# Fitting a minibinder to a bacterial RNA-binding protein

A surface that mixes charged and nonpolar side chains poses a chemical problem: a binder must cover the oily parts without stranding charges away from water or a partner. Here that surface spans helices, strands and loops of an RNA-binding protein from Alphaproteobacteria, possibly a single domain of it.

Target sequence: MRMCGVTRERYPQGALLRFVKGPDGVLVEDVSGRLPGHGVYVVPTVDDIGRLLKKNASAADLETVIRRCGVALSRRFLEGLGLARRAGVIRRGLRELEGLLDAGERPFLIVATDVAANTRQKLEGLLHRYRVDGWVEMLDSETLGAACGWSQTVILAVNDPGLVQRLKSDAARWRMFHHPEQGMPVGS

Starting minibinder, 67 residues: SEEEIKKKLRKKMREVKQDAKFIPGSEKLAIKYIIKRIKKIKDEKIKKLAFEVLEELIKEIEEEKKR

Folding the sequences together gives this model.
Amino acid sequence: MRMCGVTRERYPQGALLRFVKGPDGVLVEDVSGRLPGHGVYVVPTVDDIGRLLKKNASAADLETVIRRCGVALSRRFLEGLGLARRAGVIRRGLRELEGLLDAGERPFLIVATDVAANTRQKLEGLLHRYRVDGWVEMLDSETLGAACGWSQTVILAVNDPGLVQRLKSDAARWRMFHHPEQGMPVGS
Amino acid sequence: SEEEIKKKLRKKMREVKQDAKFIPGSEKLAIKYIIKRIKKIKDEKIKKLAFEVLEELIKEIEEEKKR
């Protein structure tokens, strides 16, 4: 558990974004948690990051930090997919997914934001039949495929517990940052 | 219709619930941000429906903890 530097509430560290104060007093984002020094943590939304910078008197330009955070969160997630590809624990498409489910495996699923409605319906049918609890929908098919050294890819399945734990945590932060309202209703 | 609006609301809140499961112990964070979003809804009818759906979600979370 880590304290959010804005709300002062405690959350699991995997739900927060770390910043490190450099020698010039400027806060620098640390998505991977590898920078040396004392870290401050914040809920990874644009609003809360902005408040953290103000509260800590950081001279960093907000737009620049927000853009870098978005890139870094995407890169972190895509690196995890690349690791899964190199480790041979990632599969693509409905056919390979069904094979895993039929064998009794329960992979972590990533679905591209540009998945066609027909493909989405087939996926949902598979998940219902095998009682799979769902998936994340994030990033487009071109971006997901490229991370694995493939062409456009709309469905990815990862079946390694350690990589899955990392991917889940990184996906949750990415979705909170990029789409804080997407898990939330919009008016009309 | 009111039921179609609730169906959309349940789908969106279920996505947030799923993300909270990815990081055990983050359920309070997810609920806090759902409430913050609901309070920004200008249509009072939709806002009321959204709070009703949120109550359903909280009951589901509490019952899952008792298992």

Nothing here is measured at the bench; structures and binding outcomes alike are computed. Each step applies one or more swaps to the best design so far and is judged against it.

## Step 1: L9F

With L9F, does the binder hold the target any differently?

Prediction: Not really; modelled binding is about the same. An aromatic ring replaces leucine in binder helix 1, but neither version has a reliable placement on the target, so contacts cannot be compared. The starting design stays.

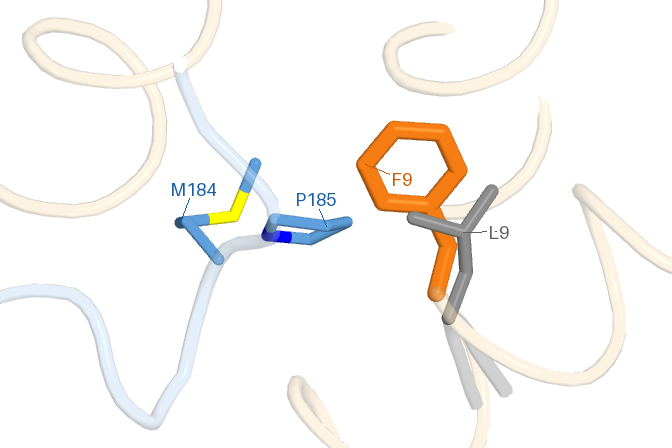
L9F with target Met184 and Pro185, showing the old side chain in gray, the new in orange and target residues in blue. Each close-up shows one of several predicted models, with close polar atoms joined by dashes; the description keeps to bonds found in a majority of the models.

## Step 2: A50V

True or false: A50V costs the binder some binding.

Prediction: True, computed binding falls. Valine is bulkier than alanine and less suited to helices, so it may disturb binder helix 3, though there are no trustworthy contacts to confirm a cause. The swap is dropped.

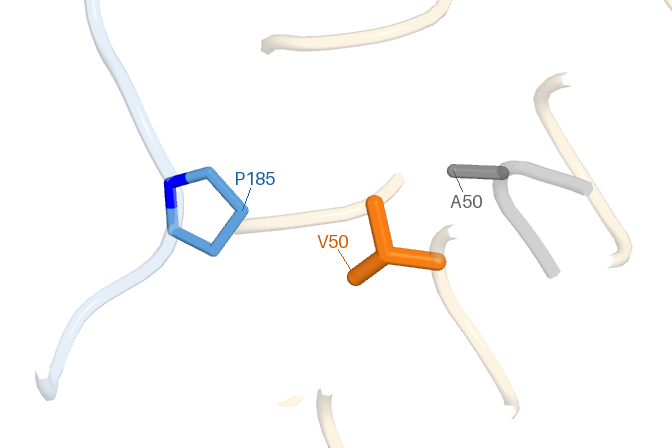
A50V with target Pro185.

## Step 3: L9K + Q18E + S26N + R37L

Should we expect L9K + Q18E + S26N + R37L to leave binding intact, or change it?

Prediction: Expect a change for the worse. Binder helix 1 gains two charges, a loop gains an amide and helix 2 loses a charge. The docking remains uncertain, and no single swap can be blamed. None is kept.

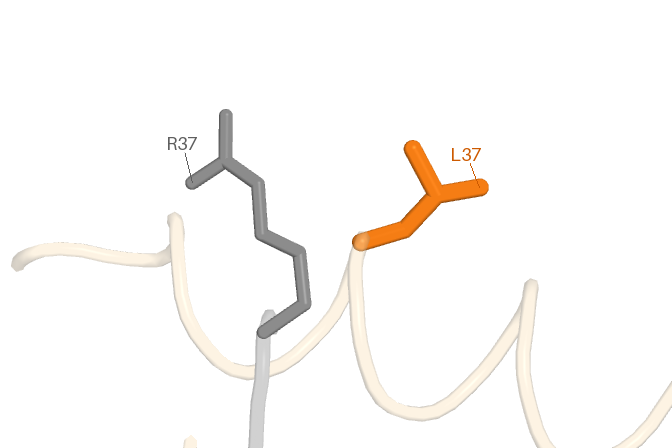
R37L, with the old binder laid onto the new pose and no target residue near enough to draw.

## Step 4: F22Y + Y33F + I34Y + I41E

Does F22Y + Y33F + I34Y + I41E bind more tightly or more loosely than the best design so far?

Prediction: More loosely, as modelled. Binder position 22 gains a hydroxyl, 33 loses one, and two isoleucines give way to a ring and an acid. Without a settled interface the cause is unclear, and the set is discarded.

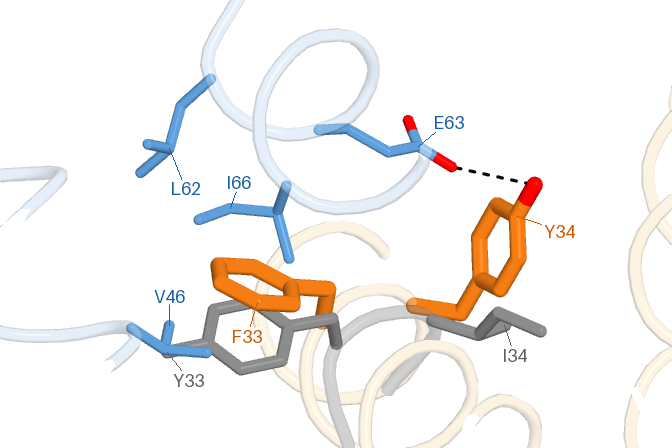
Y33F and I34Y with target Val46, Leu62, Glu63 and Ile66, the old binder laid onto the new pose.

## Step 5: R37D

Should R37D be considered a downgrade?

Prediction: Yes, a computed downgrade. The swap reverses a charge in binder helix 2. Either that or aspartate's poor fit to helices could matter, but neither version docks clearly enough to tell. Arg37 stays.

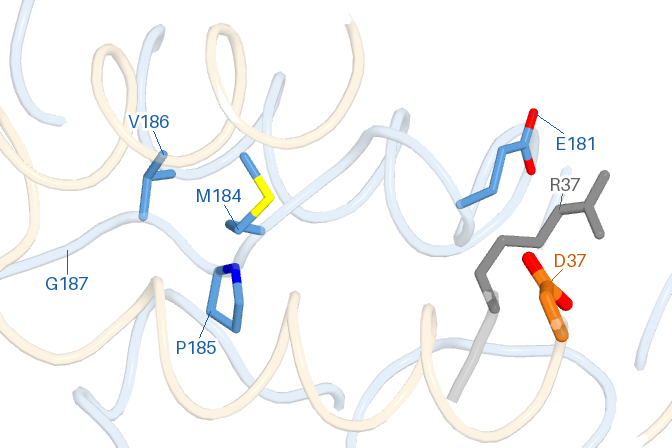
R37D with target Glu181, Met184, Pro185, Val186 and Gly187.

## Step 6: Q18M + I23F + R37H + A50V

Would Q18M + I23F + R37H + A50V be worth keeping?

Prediction: No, predicted binding declines. A50V is unfavorable alone and may contribute, but the other swaps, including a bulky ring at binder loop position 23, cannot be separated. No dependable pose emerges, and the starting design stands.

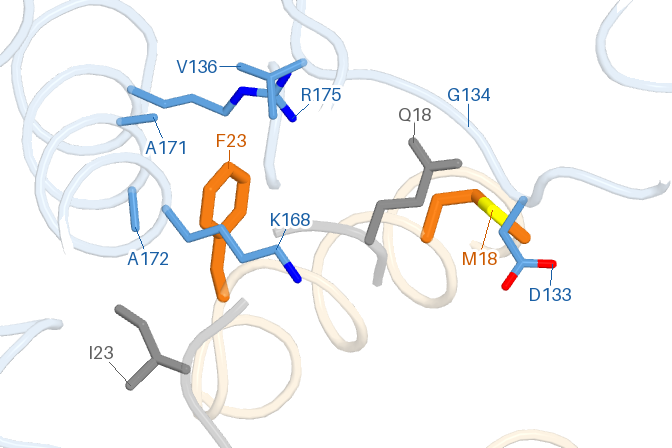
I23F and Q18M with target residues including Asp133, Val136, Lys168 and Arg175.

## Step 7: I23V

If we swap in I23V, does the binder's hold change?

Prediction: Yes, it is predicted to hold on better. The binder now takes a definite position, with loop residue Val23 nestled against target Pro12, Gly14, Ala15 and Ser169. Valine is one carbon smaller than isoleucine, which may let the loop sit closer to these small residues. I23V is carried forward.

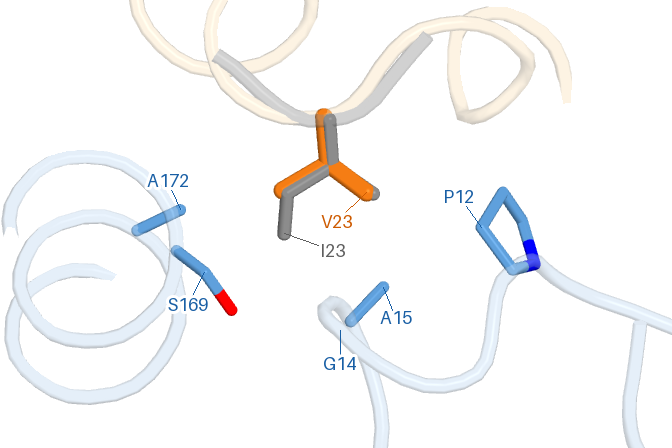
I23V with target Pro12, Gly14, Ala15, Ser169 and Ala172.

## Step 8: F22Q + V23I + R37I + I46L

True or false: F22Q + V23I + R37I + I46L sacrifices some binding.

Prediction: True, and the modelled loss is large. Beforehand, binder Phe22 rests on target Phe108, Val136 and Lys168, binder Arg37 hydrogen-bonds to target His179, and binder Ile46 grazes target Gly187. Afterward, the placement is uncertain. V23I undoes the previous gain, and a polar glutamine on a largely nonpolar patch may add to the damage. The set is dropped.

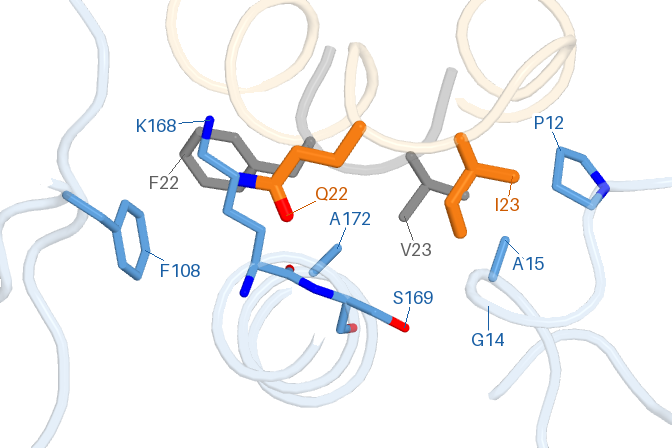
V23I and F22Q laid onto the earlier design's pose, with target residues including Pro12, Phe108, Lys168 and Ser169.

## Step 9: Y33K

Does Y33K leave binding intact, or change it?

Prediction: It changes computed binding much for the worse. Binder Tyr33, in helix 2, lies against target Thr45, Met176 and His179; with lysine, the binder no longer docks convincingly. A charged tip probably suits the surface around that methionine poorly. Lysine is rejected.

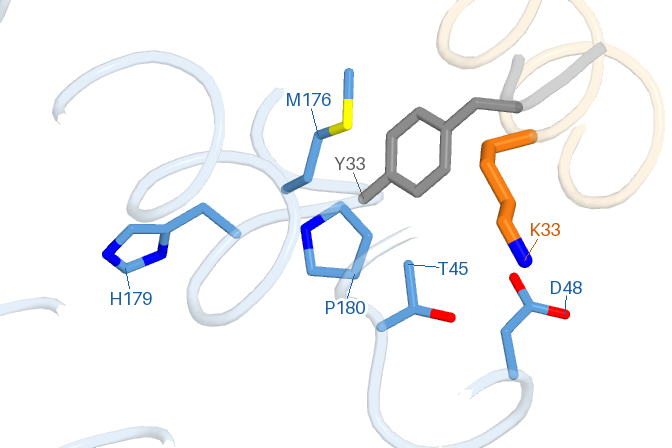
Y33K with target Thr45, Asp48, Met176, His179 and Pro180.

## Step 10: K32H

Does the K32H variant bind more tightly or more loosely?

Prediction: Far more loosely, as modelled. Binder Lys32, in helix 2, lies along target Glu9 and forms a salt bridge with it, whereas the variant has no reliable pose. Histidine is shorter and mostly neutral, so it likely cannot sustain that pairing. Lys32 stays.

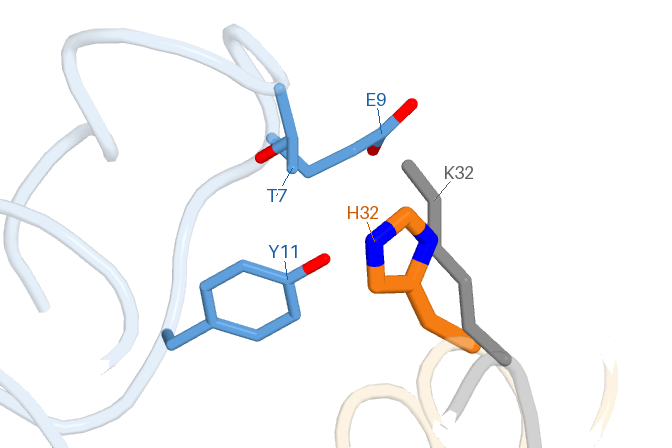
K32H with target Thr7, Glu9 and Tyr11.

## Step 11: F22L

Is F22L a downgrade from the best design so far?

Prediction: No, a predicted upgrade. At the end of binder helix 1, leucine keeps the ring's contacts with target Phe108 and Lys168 while trading Val136 for Ala171 and Ala172. Its smaller, branched shape may fit better against this target helix. The gain comes even though binder Gln18 loses its hydrogen bond to the backbone of target Asp133, and binder Val23 leaves target Ala15. F22L is kept.

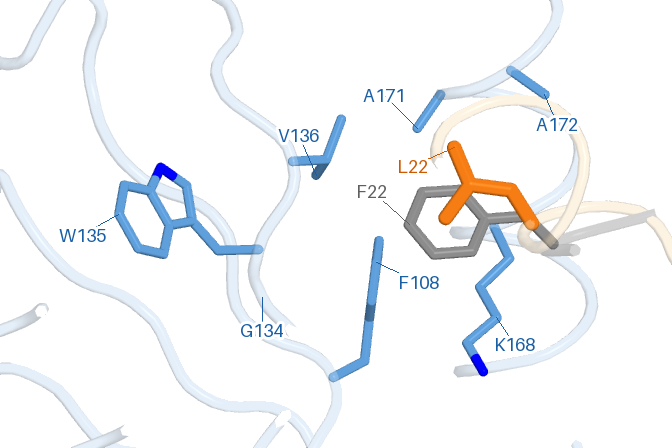
F22L with target residues including Phe108, Val136, Lys168, Ala171 and Ala172.

## Step 12: L22F + Y33F + R37Q + I46L

Is L22F + Y33F + R37Q + I46L worth adopting?

Prediction: No, expected binding drops sharply. Before the swaps, binder Leu22 fills its patch, while binder Tyr33, Arg37 and Ile46 touch target Thr45, Met184 and Val186, respectively. Afterward, no arrangement is convincing. L22F alone would only restore the step 7 design, which docks clearly, so at least one other swap probably adds harm. None is adopted.

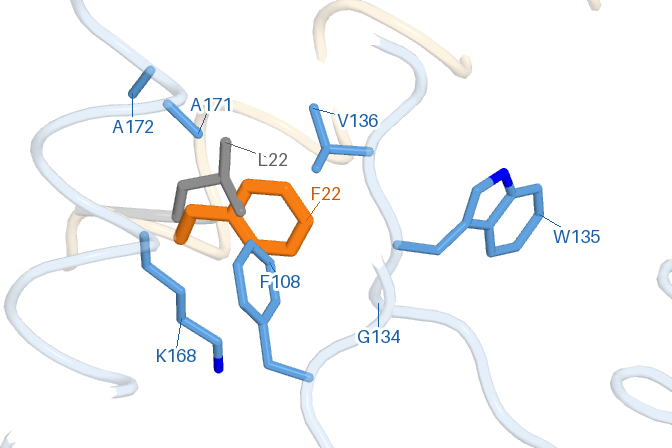
L22F with target residues including Phe108, Val136, Lys168, Ala171 and Ala172.

## Step 13: L29Q

Does L29Q alter the binder's hold on the target?

Prediction: Yes, the modelled hold is far weaker. Binder Leu29, in helix 2, sits among target Tyr11, Val43 and Met176, and with glutamine the pose becomes doubtful. Burying an amide in this hydrophobic cluster likely costs hydrogen bonds to water without replacing them. Leu29 stays.

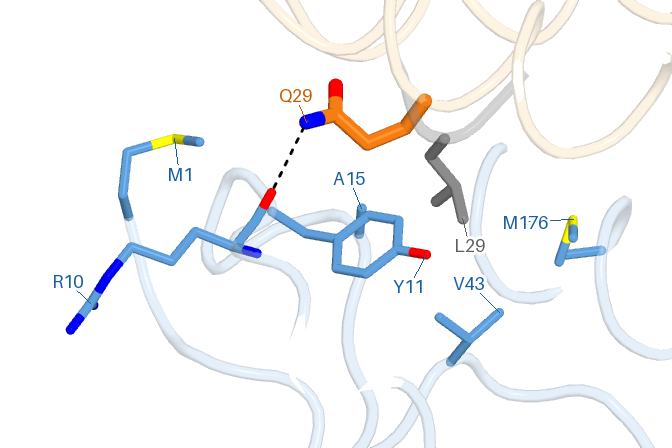
L29Q with target residues including Tyr11, Val43 and Met176.

## Step 14: L9F

True or false: L9F, applied to the best design so far, costs some binding.

Prediction: False; computed binding improves. In binder helix 1, Leu9 touches target Val186, whereas Phe9 lies on Met184 and Pro185. Binder Lys12 also reaches target Gly183, and binder Tyr33 gains hydrogen bonds to the backbone of target His179 and Pro180. The same swap is neutral in step 1, suggesting that the ring helps only once the binder is well seated. L9F is carried forward.

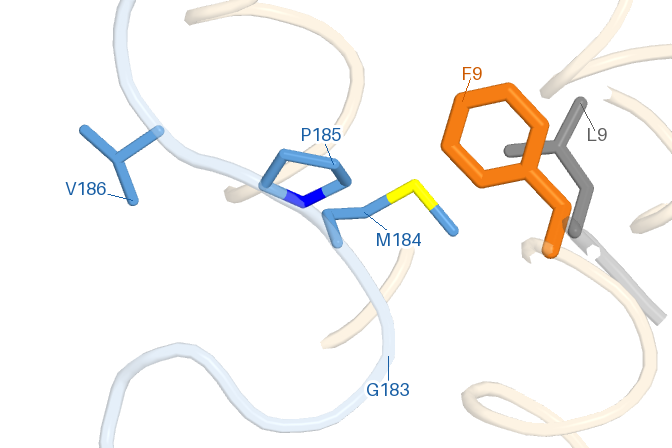
L9F with target Gly183, Met184, Pro185 and Val186.

## Step 15: E15I + Y33L + I34L + K36R

Should we expect E15I + Y33L + I34L + K36R to preserve binding, or change it?

Prediction: Expect a change for the better. In binder helix 1, Glu15 only brushes target Arg175, while Ile15 settles against target Gly183. In helix 2, Leu33 keeps target Met176 and picks up Thr45, giving up tyrosine's backbone hydrogen bonds and its contacts with Pro180 and Gln182. Nonpolar bulk therefore seems sufficient there.

Binder Ile34 skims target Met184, but Leu34 has no consistent partner. Binder Arg36, like the lysine before it, forms a salt bridge with target Asp48 near the like-charged Arg51. Elsewhere, binder Phe9, Ser26 and Ile38 lose contact with target Pro185, Pro12 and Met184, respectively. All four swaps are kept, though none can be credited alone.

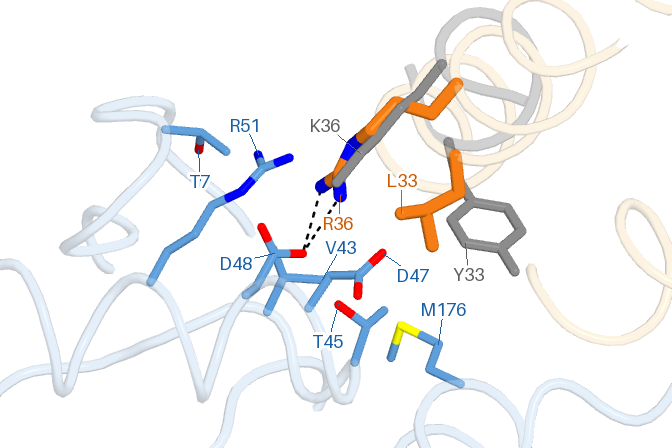
Y33L and K36R with target residues including Thr45, Asp48, Arg51 and Met176.

## What this target wants

The best design overall comes from step 15 and carries L9F + E15I + F22L + I23V + Y33L + I34L + K36R. It is predicted to bind far better than the starting design, with a confidently modelled interface.

Final sequence: SEEEIKKKFRKKMRIVKQDAKLVPGSEKLAIKLLIRRIKKIKDEKIKKLAFEVLEELIKEIEEEKKR

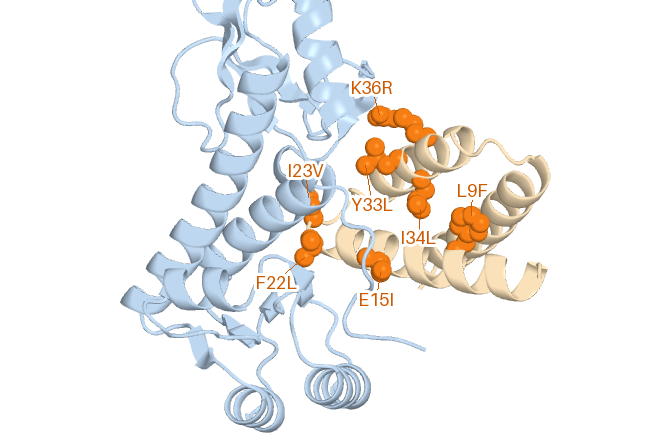
The final complex, with the target pale blue, the binder pale orange and side chains that differ from the start as orange spheres.

The predictions favor a core of modestly sized nonpolar side chains. Binder Leu22 meets target Phe108, Val136, Lys168, Ala171 and Ala172, and binder Val23 fits against target Pro12, Gly14 and Ser169; each outperforms a larger predecessor. Binder Leu29 and Leu33 share target Met176, the former also covering Tyr11 and Val43. Toward the target's tail, binder Ile15 adds a contact, and phenylalanine is favored at binder position 9 once the core is seated.

Around that core, the predictions favor complementary polar groups. Binder Lys32, Arg36 and Lys40 pair with target Glu9, Asp48 and Asp47, respectively, and binder Asp19 pairs with target Arg175. Binder Gln18 hydrogen-bonds to the backbone of target Asp133 and leans on Trp135. Of these polar positions, only 32 is tested alone.

The predictions argue against extra bulk at binder position 23, a polar amide at 29, histidine at 32 and lysine at 33. Aspartate at 37 and valine at 50 are also disfavored, though only tested before the binder has a clear pose.